# Reading a nanobody interface on acylphosphatase

The surface this nanobody covers on acylphosphatase from Clostridium beijerinckii consists of a helix, the glycine-rich loop leading into it, and neighbouring parts of the chain.

Target sequence: MIRYSAIVQGRVQGVGFRYFIQLTACKLSLTGWCKNLMNGNVEIEVQGLENNVLSFVSEIKKGNGFAKVSDIDLNILPVLDGEKKFSIKY

Starting nanobody, numbered sequentially rather than by an antibody scheme: QVQLVESGGGLVQAGGSLRLSCAASGSTLRDYSVGWYRQAPGKQRELVAAIFPADKTGYADSVKGRFTLSRDNAKNTVYLQMNSLKPEDTAVYYCNVDGDRDYWGQGTQVTVSS

Folding the sequences together gives this model.
Amino acid sequence: MIRYSAIVQGRVQGVGFRYFIQLTACKLSLTGWCKNLMNGNVEIEVQGLENNVLSFVSEIKKGNGFAKVSDIDLNILPVLDGEKKFSIKY
Amino acid sequence: QVQLVESGGGLVQAGGSLRLSCAASGSTLRDYSVGWYRQAPGKQRELVAAIFPADKTGYADSVKGRFTLSRDNAKNTVYLQMNSLKPEDTAVYYCNVDGDRDYWGQGTQVTVSS
């Protein structure tokens, strides 16, 4: 189990990117959340099996065809107990 | 200002079908992503399906193969076709538009009896 914080920069708000993130996380059996920041970035915390987290980051970098990711800043976090789902936070 | 109205909910027996509508006024949905969420009693809201610009779609694993999203730009409406319904699909269903602000509808109740 591993947990990351990610700050995603680019054209990433208003293009369905948070839906794409949530569906991708659920497909890969990951938990966590994502949130639009006031500066136009998207913040993610994501947790699960290391190979699935790495796949998630790869998919997020590709985007959904409409989001254009210019940079991702990753930081490792302590794993949380009892997290059961991936949510969009507002 | 965008206003969203969900409709098409109701009571249906397991194995049945319903078609939900998310109709917008105040702006076109043509170039926006629309998500459908559901919330069952005592549970947190979950995303079940999303339609993106150019009508690309994605589904949660729990509904994949049973639910289908479509968009009718002439009616400014997104449809969620729900087939092979199960009691666990019982929830209030909400549509949401992912724009420069998030817009939500009021919800429509779907009840699936065994």

At the outset, binder residues from all three CDRs and the framework gather around target Y19, while binder D98 and D102 form salt bridges with target R18. All structures and binding effects here are model predictions, and experiments might show otherwise. Each round modifies the best design so far.

## Round 1

If we make P53->D in CDR2, would you predict a stronger or weaker binder? Weaker. The proline packs against target F66, whereas the aspartate variant has no reliable pose. A charge probably suits that aromatic neighbour poorly, so P53 stays.

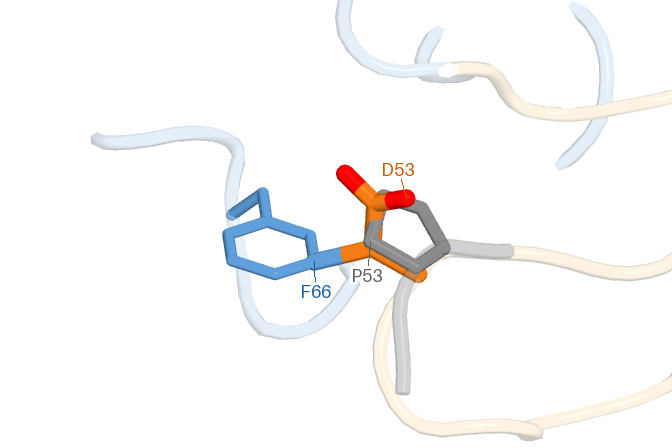
P53->D beside target F66, with the old side chain gray, the new one orange and target residues blue. The close-ups each come from a single predicted structure, whose polar contacts are dashed; the text counts only contacts that most of the models share.

## Round 2

Are S33->A in CDR1 and G99->F in CDR3 together likely to gain or lose affinity? They are predicted to gain it, and both carry forward.

Alanine packs on target Y19 as serine did, and F99 only grazes target R18 and N36. Elsewhere, binder Y37 and K56 gain hydrogen bonds to target Q22 and the N64 backbone respectively, and binder P53 reaches target V15, although binder D102 loses its salt bridge. We cannot credit either substitution alone.

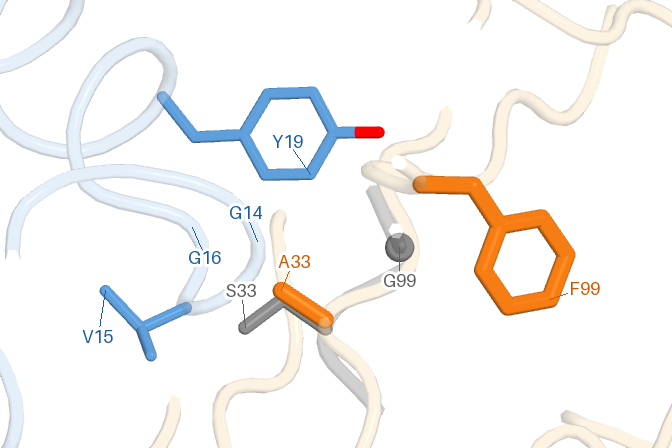
S33->A and G99->F with target G14, V15, G16 and Y19.

## Round 3

Is the CDR2 pair A54->S and G58->R expected to enhance or reduce affinity? It is expected to reduce it sharply. A54 has no steady target contact and G58 only brushes target L23, yet the variant has no dependable pose. The old contacts do not explain this, and we keep neither substitution.

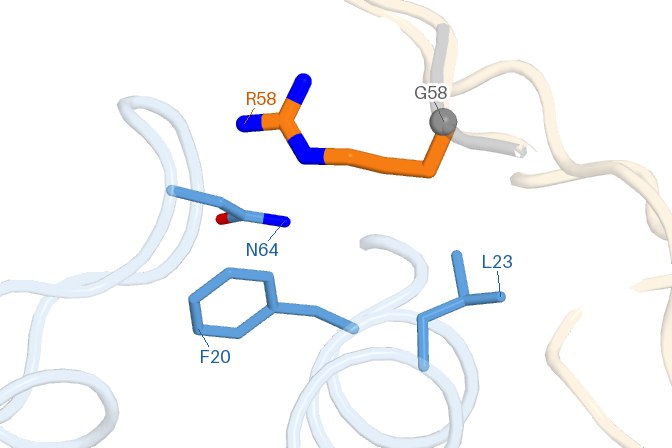
G58->R laid onto the earlier design's pose, with target F20, L23 and N64.

## Round 4

Should G58->R alone keep, gain or lose binding? It is predicted to lose a great deal. Arginine finds no steady partner, while binder P53 loses target F66 and binder K56 loses its bond to target N64. Its bulk may displace CDR2, which could also account for the previous round. Glycine stays.

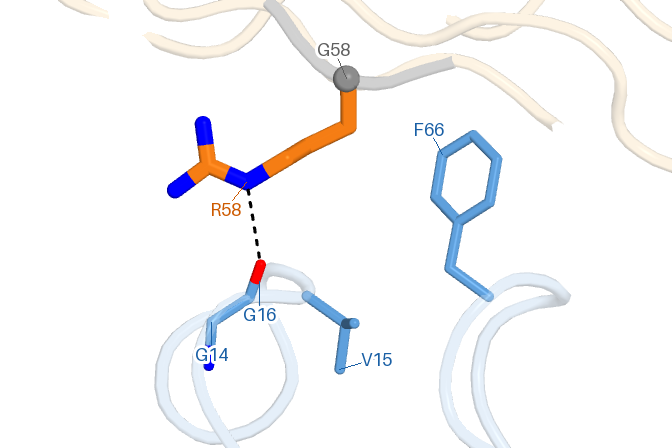
G58->R with the old binder laid onto the new pose, showing target G14, V15, G16 and F66.

## Round 5

Is binding lost with K56->R in CDR2? No, it is predicted to be preserved. Both long, positive side chains can donate a hydrogen bond, and both reach the backbone of target N64. With no clear gain, we retain lysine.

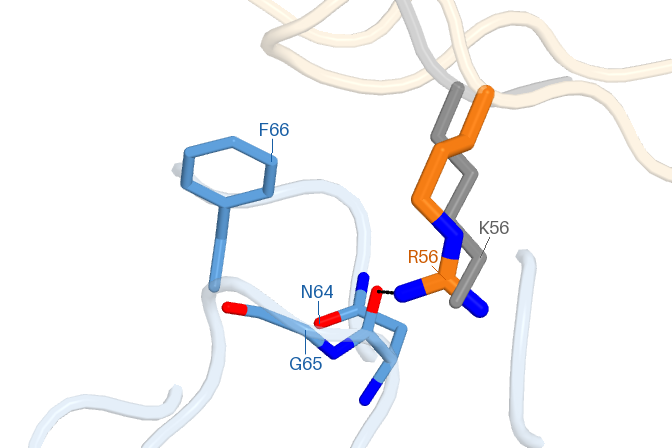
K56->R with target N64, G65 and F66.

## Round 6

Would F52->H in CDR2 give a stronger or weaker binder? Weaker, by prediction. Phenylalanine packs against target G16, Y19, F20 and F66. Histidine keeps F66 and both packs on V15 and bonds to its backbone, but gives up the rest. Binder P53 and D98 also lose packing. The smaller, more polar ring seems to fill this aromatic patch poorly, so we set it aside.

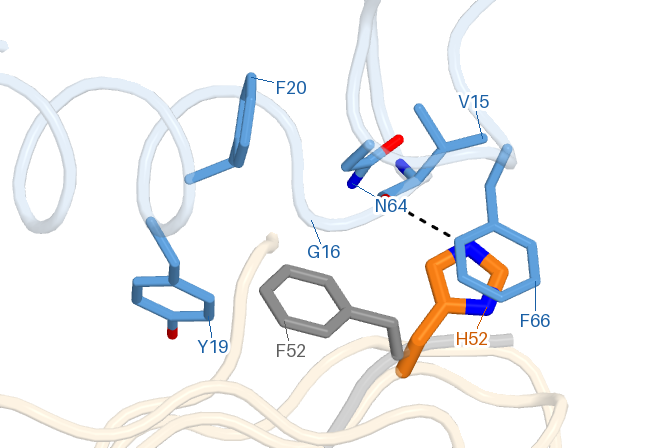
F52->H with target V15, G16, Y19, F20, N64 and F66.

## Round 7

Are F52->G in CDR2 and N96->I in CDR3 likely to raise or lower affinity? They are predicted to lower it greatly, leaving no trustworthy pose. Glycine removes the ring from the aromatic patch, and isoleucine cannot reproduce the asparagine side chain's hydrogen bond to target Y19. Either could be responsible, and both are dropped.

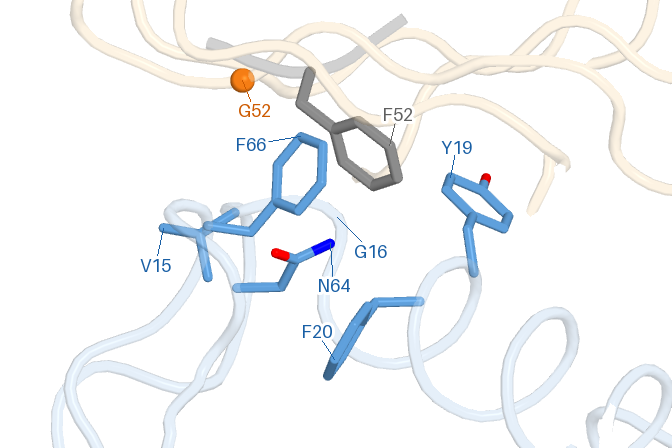
F52->G with target V15, G16, Y19, F20, N64 and F66.

## Round 8

Do you expect F99->P in CDR3 to be affinity-enhancing or affinity-reducing? The prediction is reducing. Where phenylalanine hardly meets the target, proline packs on target Y19 and Y90 and bonds through its backbone to R18. However, binder K56 loses its bond to target N64. The rigid proline may shift the binder at a cost these new contacts cannot repay. F99 stays.

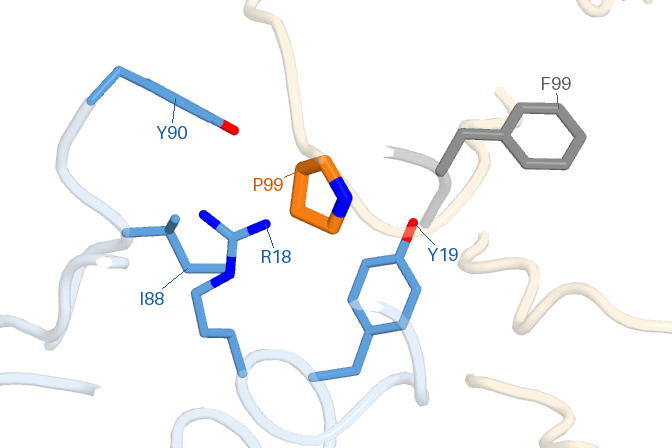
F99->P with the old binder laid onto the new pose, showing target R18, Y19, I88 and Y90.

## Round 9

Will A33->D in CDR1 with G58->D in CDR2 keep, gain or lose binding? A large loss is predicted, with no settled pose. One carboxylate replaces a methyl group packed on target Y19, and the other replaces a glycine near hydrophobic target L23. Both sites plausibly resist charge, but we cannot separate their effects and keep neither change.

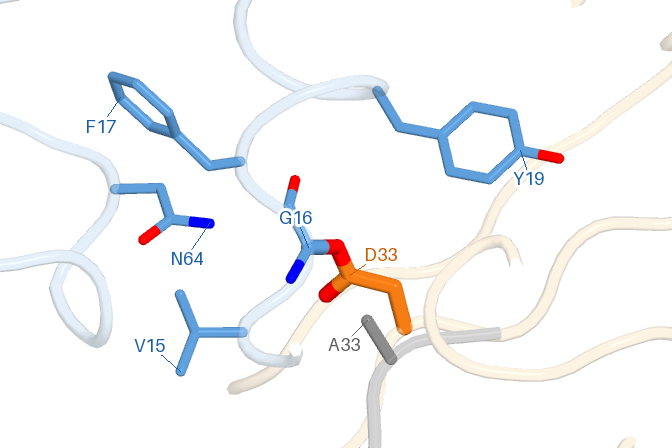
A33->D with target V15, G16, F17, Y19 and N64.

## Round 10

Is binding lost with G35->E in CDR1 and D98->N in CDR3? Yes, predicted binding declines steeply, and no convincing pose emerges. Glutamate adds bulk where the binder backbone bonds to target Y19, while asparagine removes the charge that pairs with target R18. Either might do harm, and both are discarded.

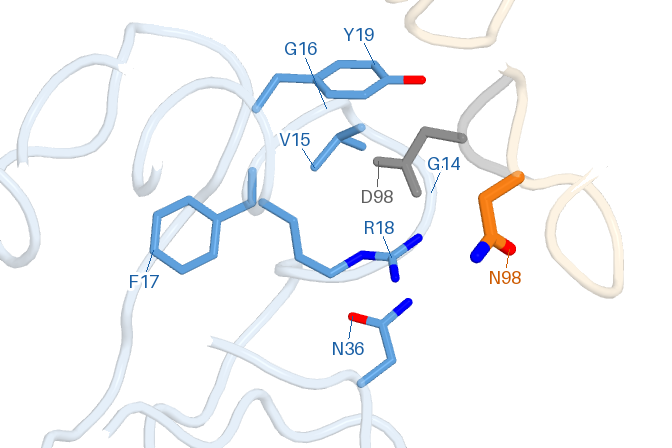
D98->N laid onto the earlier design's pose, with target G14, G16, R18 and Y19.

## Round 11

With V34->I in CDR1, would you call the binder stronger or weaker? Neither, as predicted binding is comparable. Both hydrophobic residues make only glancing contact with target Y19. Binder D100 gains a salt bridge to target R18 while binder K56 loses its bond to target N64, perhaps an even trade. We retain valine.

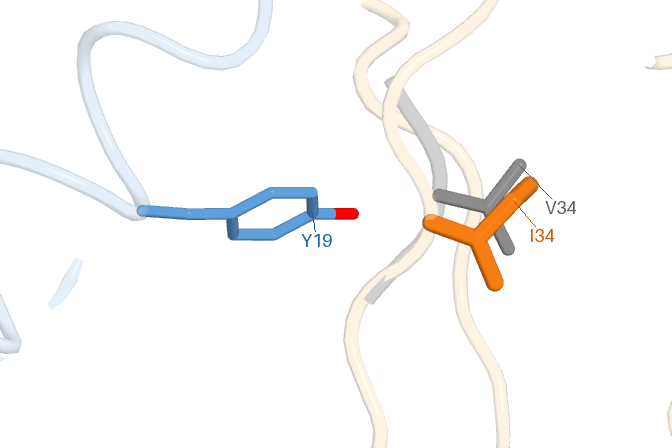
V34->I beside target Y19.

## Round 12

Is D98->Q in CDR3 likely to gain or lose affinity? It is predicted to lose it. Aspartate forms a salt bridge with target R18 and hydrogen bonds to target Y19 and the G16 backbone. Glutamine packs on R18 and Y19 but offers R18 only a neutral hydrogen bond. Although binder D102 regains its salt bridge, charge at position 98 appears to matter, and aspartate stays.

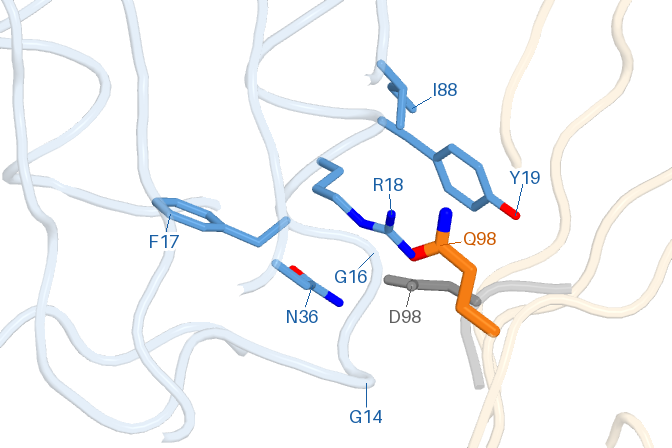
D98->Q with target G14, G16, R18, Y19 and N36.

## Round 13

Is A50->L in CDR2 expected to enhance or reduce affinity? It is expected to reduce it severely, and no reliable pose is found. Alanine already packs against target Y19, so leucine probably crowds the ring. We keep alanine.

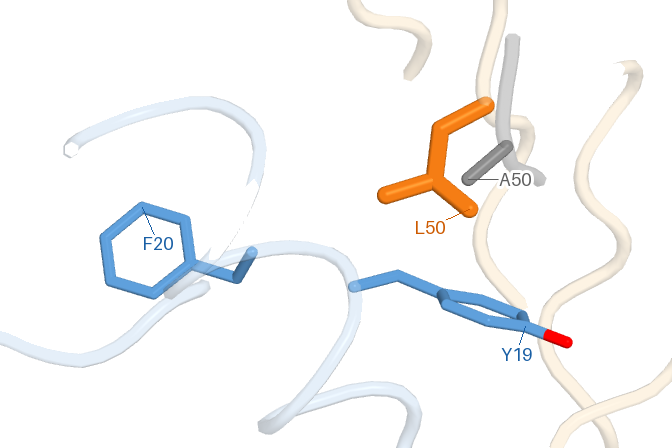
A50->L with target Y19 and F20.

## Round 14

Should A33->S in CDR1 with D98->E in CDR3 keep, gain or lose binding? A gain is predicted, and both carry forward.

The restored serine still packs on target Y19. Glutamate preserves the salt bridge to target R18, trading contacts with G16 and Y19 for hydrogen bonds to N36 and the G14 backbone. Binder D102 again pairs with target R18, and binder K64 no longer sits close to the like-charged target K27. Both of those shifts also accompanied glutamine, so a longer reach that retains charge is a plausible explanation, though glutamate is not tested alone.

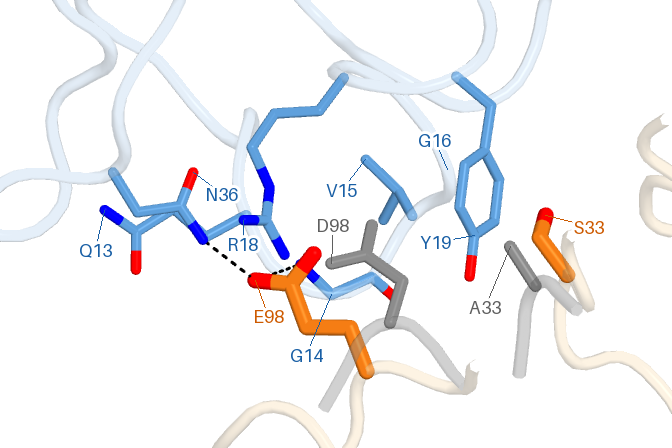
D98->E and A33->S with target G14, G16, R18, Y19 and N36.

## Round 15

Is binding lost with G35->S in CDR1? Yes, predicted binding falls drastically, with no credible pose. Glycine's backbone bonds to target Y19, and even a small side chain may obstruct that approach. This fits the earlier glutamate variant too. Glycine stays.

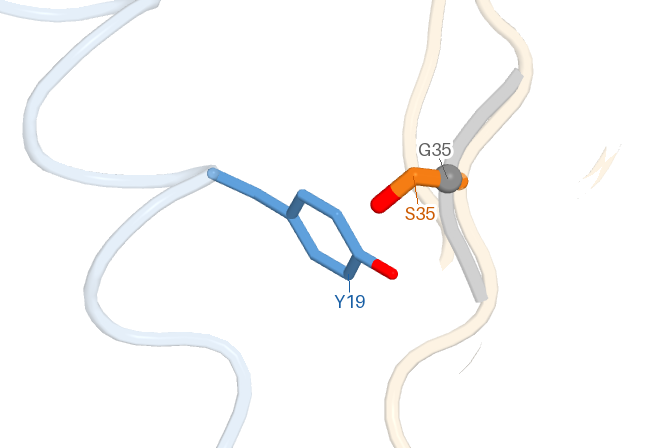
G35->S laid onto the earlier design's pose, beside target Y19.

## Round 16

Would E98->P and D102->I in CDR3 make a stronger or weaker binder? Much weaker, by prediction, and without a dependable pose. Both original residues form salt bridges with target R18, and D102 also packs on target Y90. Nonpolar replacements cannot balance the arginine's charge, and proline may also distort the loop. Neither is kept.

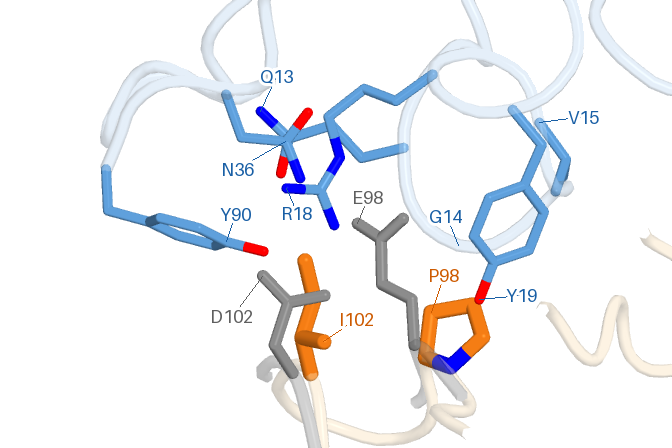
E98->P and D102->I laid onto the earlier design's pose, with target G14, R18, N36 and Y90.

## Round 17

Is F52->W in CDR2 likely to gain or lose affinity? It is predicted to gain it, and tryptophan carries forward. It keeps the packing on target Y19, F20 and F66, and replaces packing on G16 with a hydrogen bond to that residue's backbone. Unlike histidine, it appears to add a donor without sacrificing aromatic coverage.

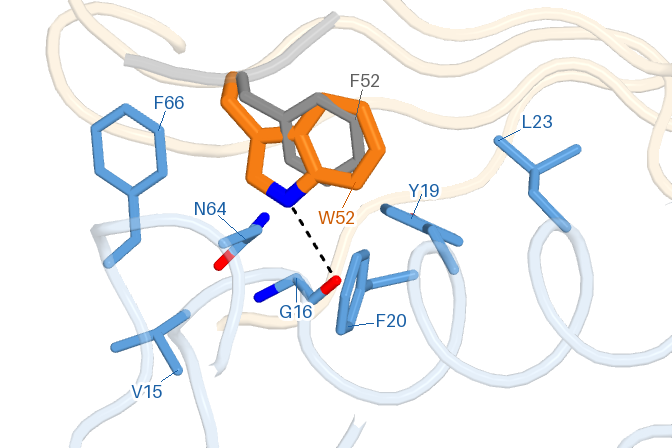
F52->W with target G16, Y19, F20 and F66.

## Round 18

Do you expect K56->L in CDR2 to enhance or reduce affinity? The prediction is a reduction. Leucine still packs on target F66 but cannot make lysine's hydrogen bond to the target N64 backbone. Since arginine was tolerated, a long donor seems preferable here. Lysine stays.

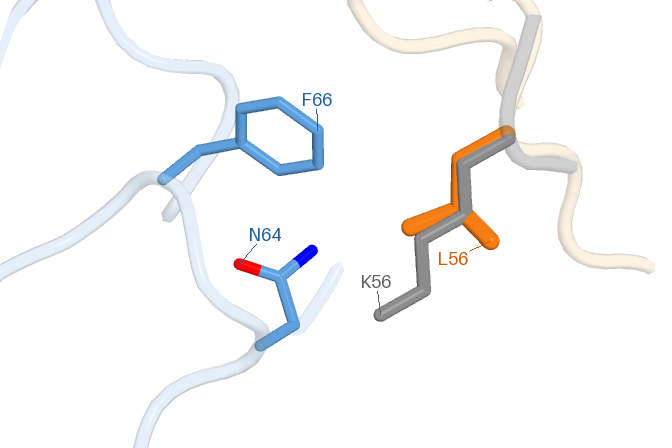
K56->L with target N64 and F66.

## What the target asks of a binder

The best design overall comes from round 17 and differs from the start by F52->W, D98->E and G99->F. It is predicted to bind far better, with a confidently modelled interface.

Final sequence: QVQLVESGGGLVQAGGSLRLSCAASGSTLRDYSVGWYRQAPGKQRELVAAIWPADKTGYADSVKGRFTLSRDNAKNTVYLQMNSLKPEDTAVYYCNVEFDRDYWGQGTQVTVSS

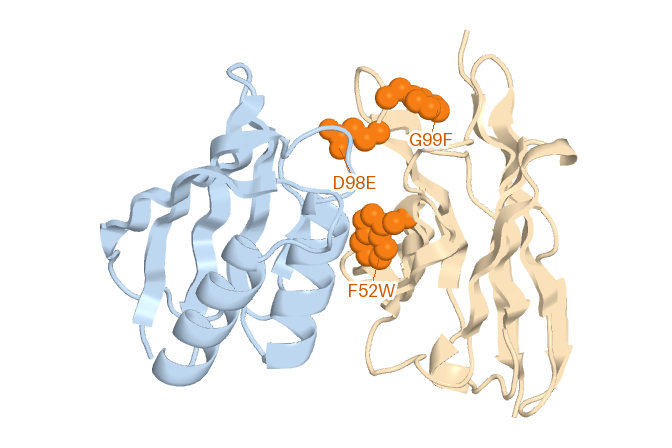
The final complex, with the target pale blue, the binder pale orange and side chains that differ from the start as orange spheres.

The predictions favor a close fit around target Y19, with glycine at binder position 35, alanine at 50 and serine or alanine at 33. Binder Y37, L47 and N96 complete that enclosure, though none is tested alone.

For the target's Y19, F20 and F66 patch, they favor a large aromatic at binder position 52, best of all tryptophan, with proline at 53 and lysine or arginine at 56 reaching the target N64 backbone. Near target R18 they favor acidic residues, with binder E98 and D102 in the best design and W104 packing on target Y90 nearby. Binder F99 is preferred to proline, for reasons its slight contacts leave unclear.

The changes to avoid, on these predictions, are added bulk at binder positions 35 and 50, replacing the glycine at 58, an acid at 53 and loss of the negative charge at 98.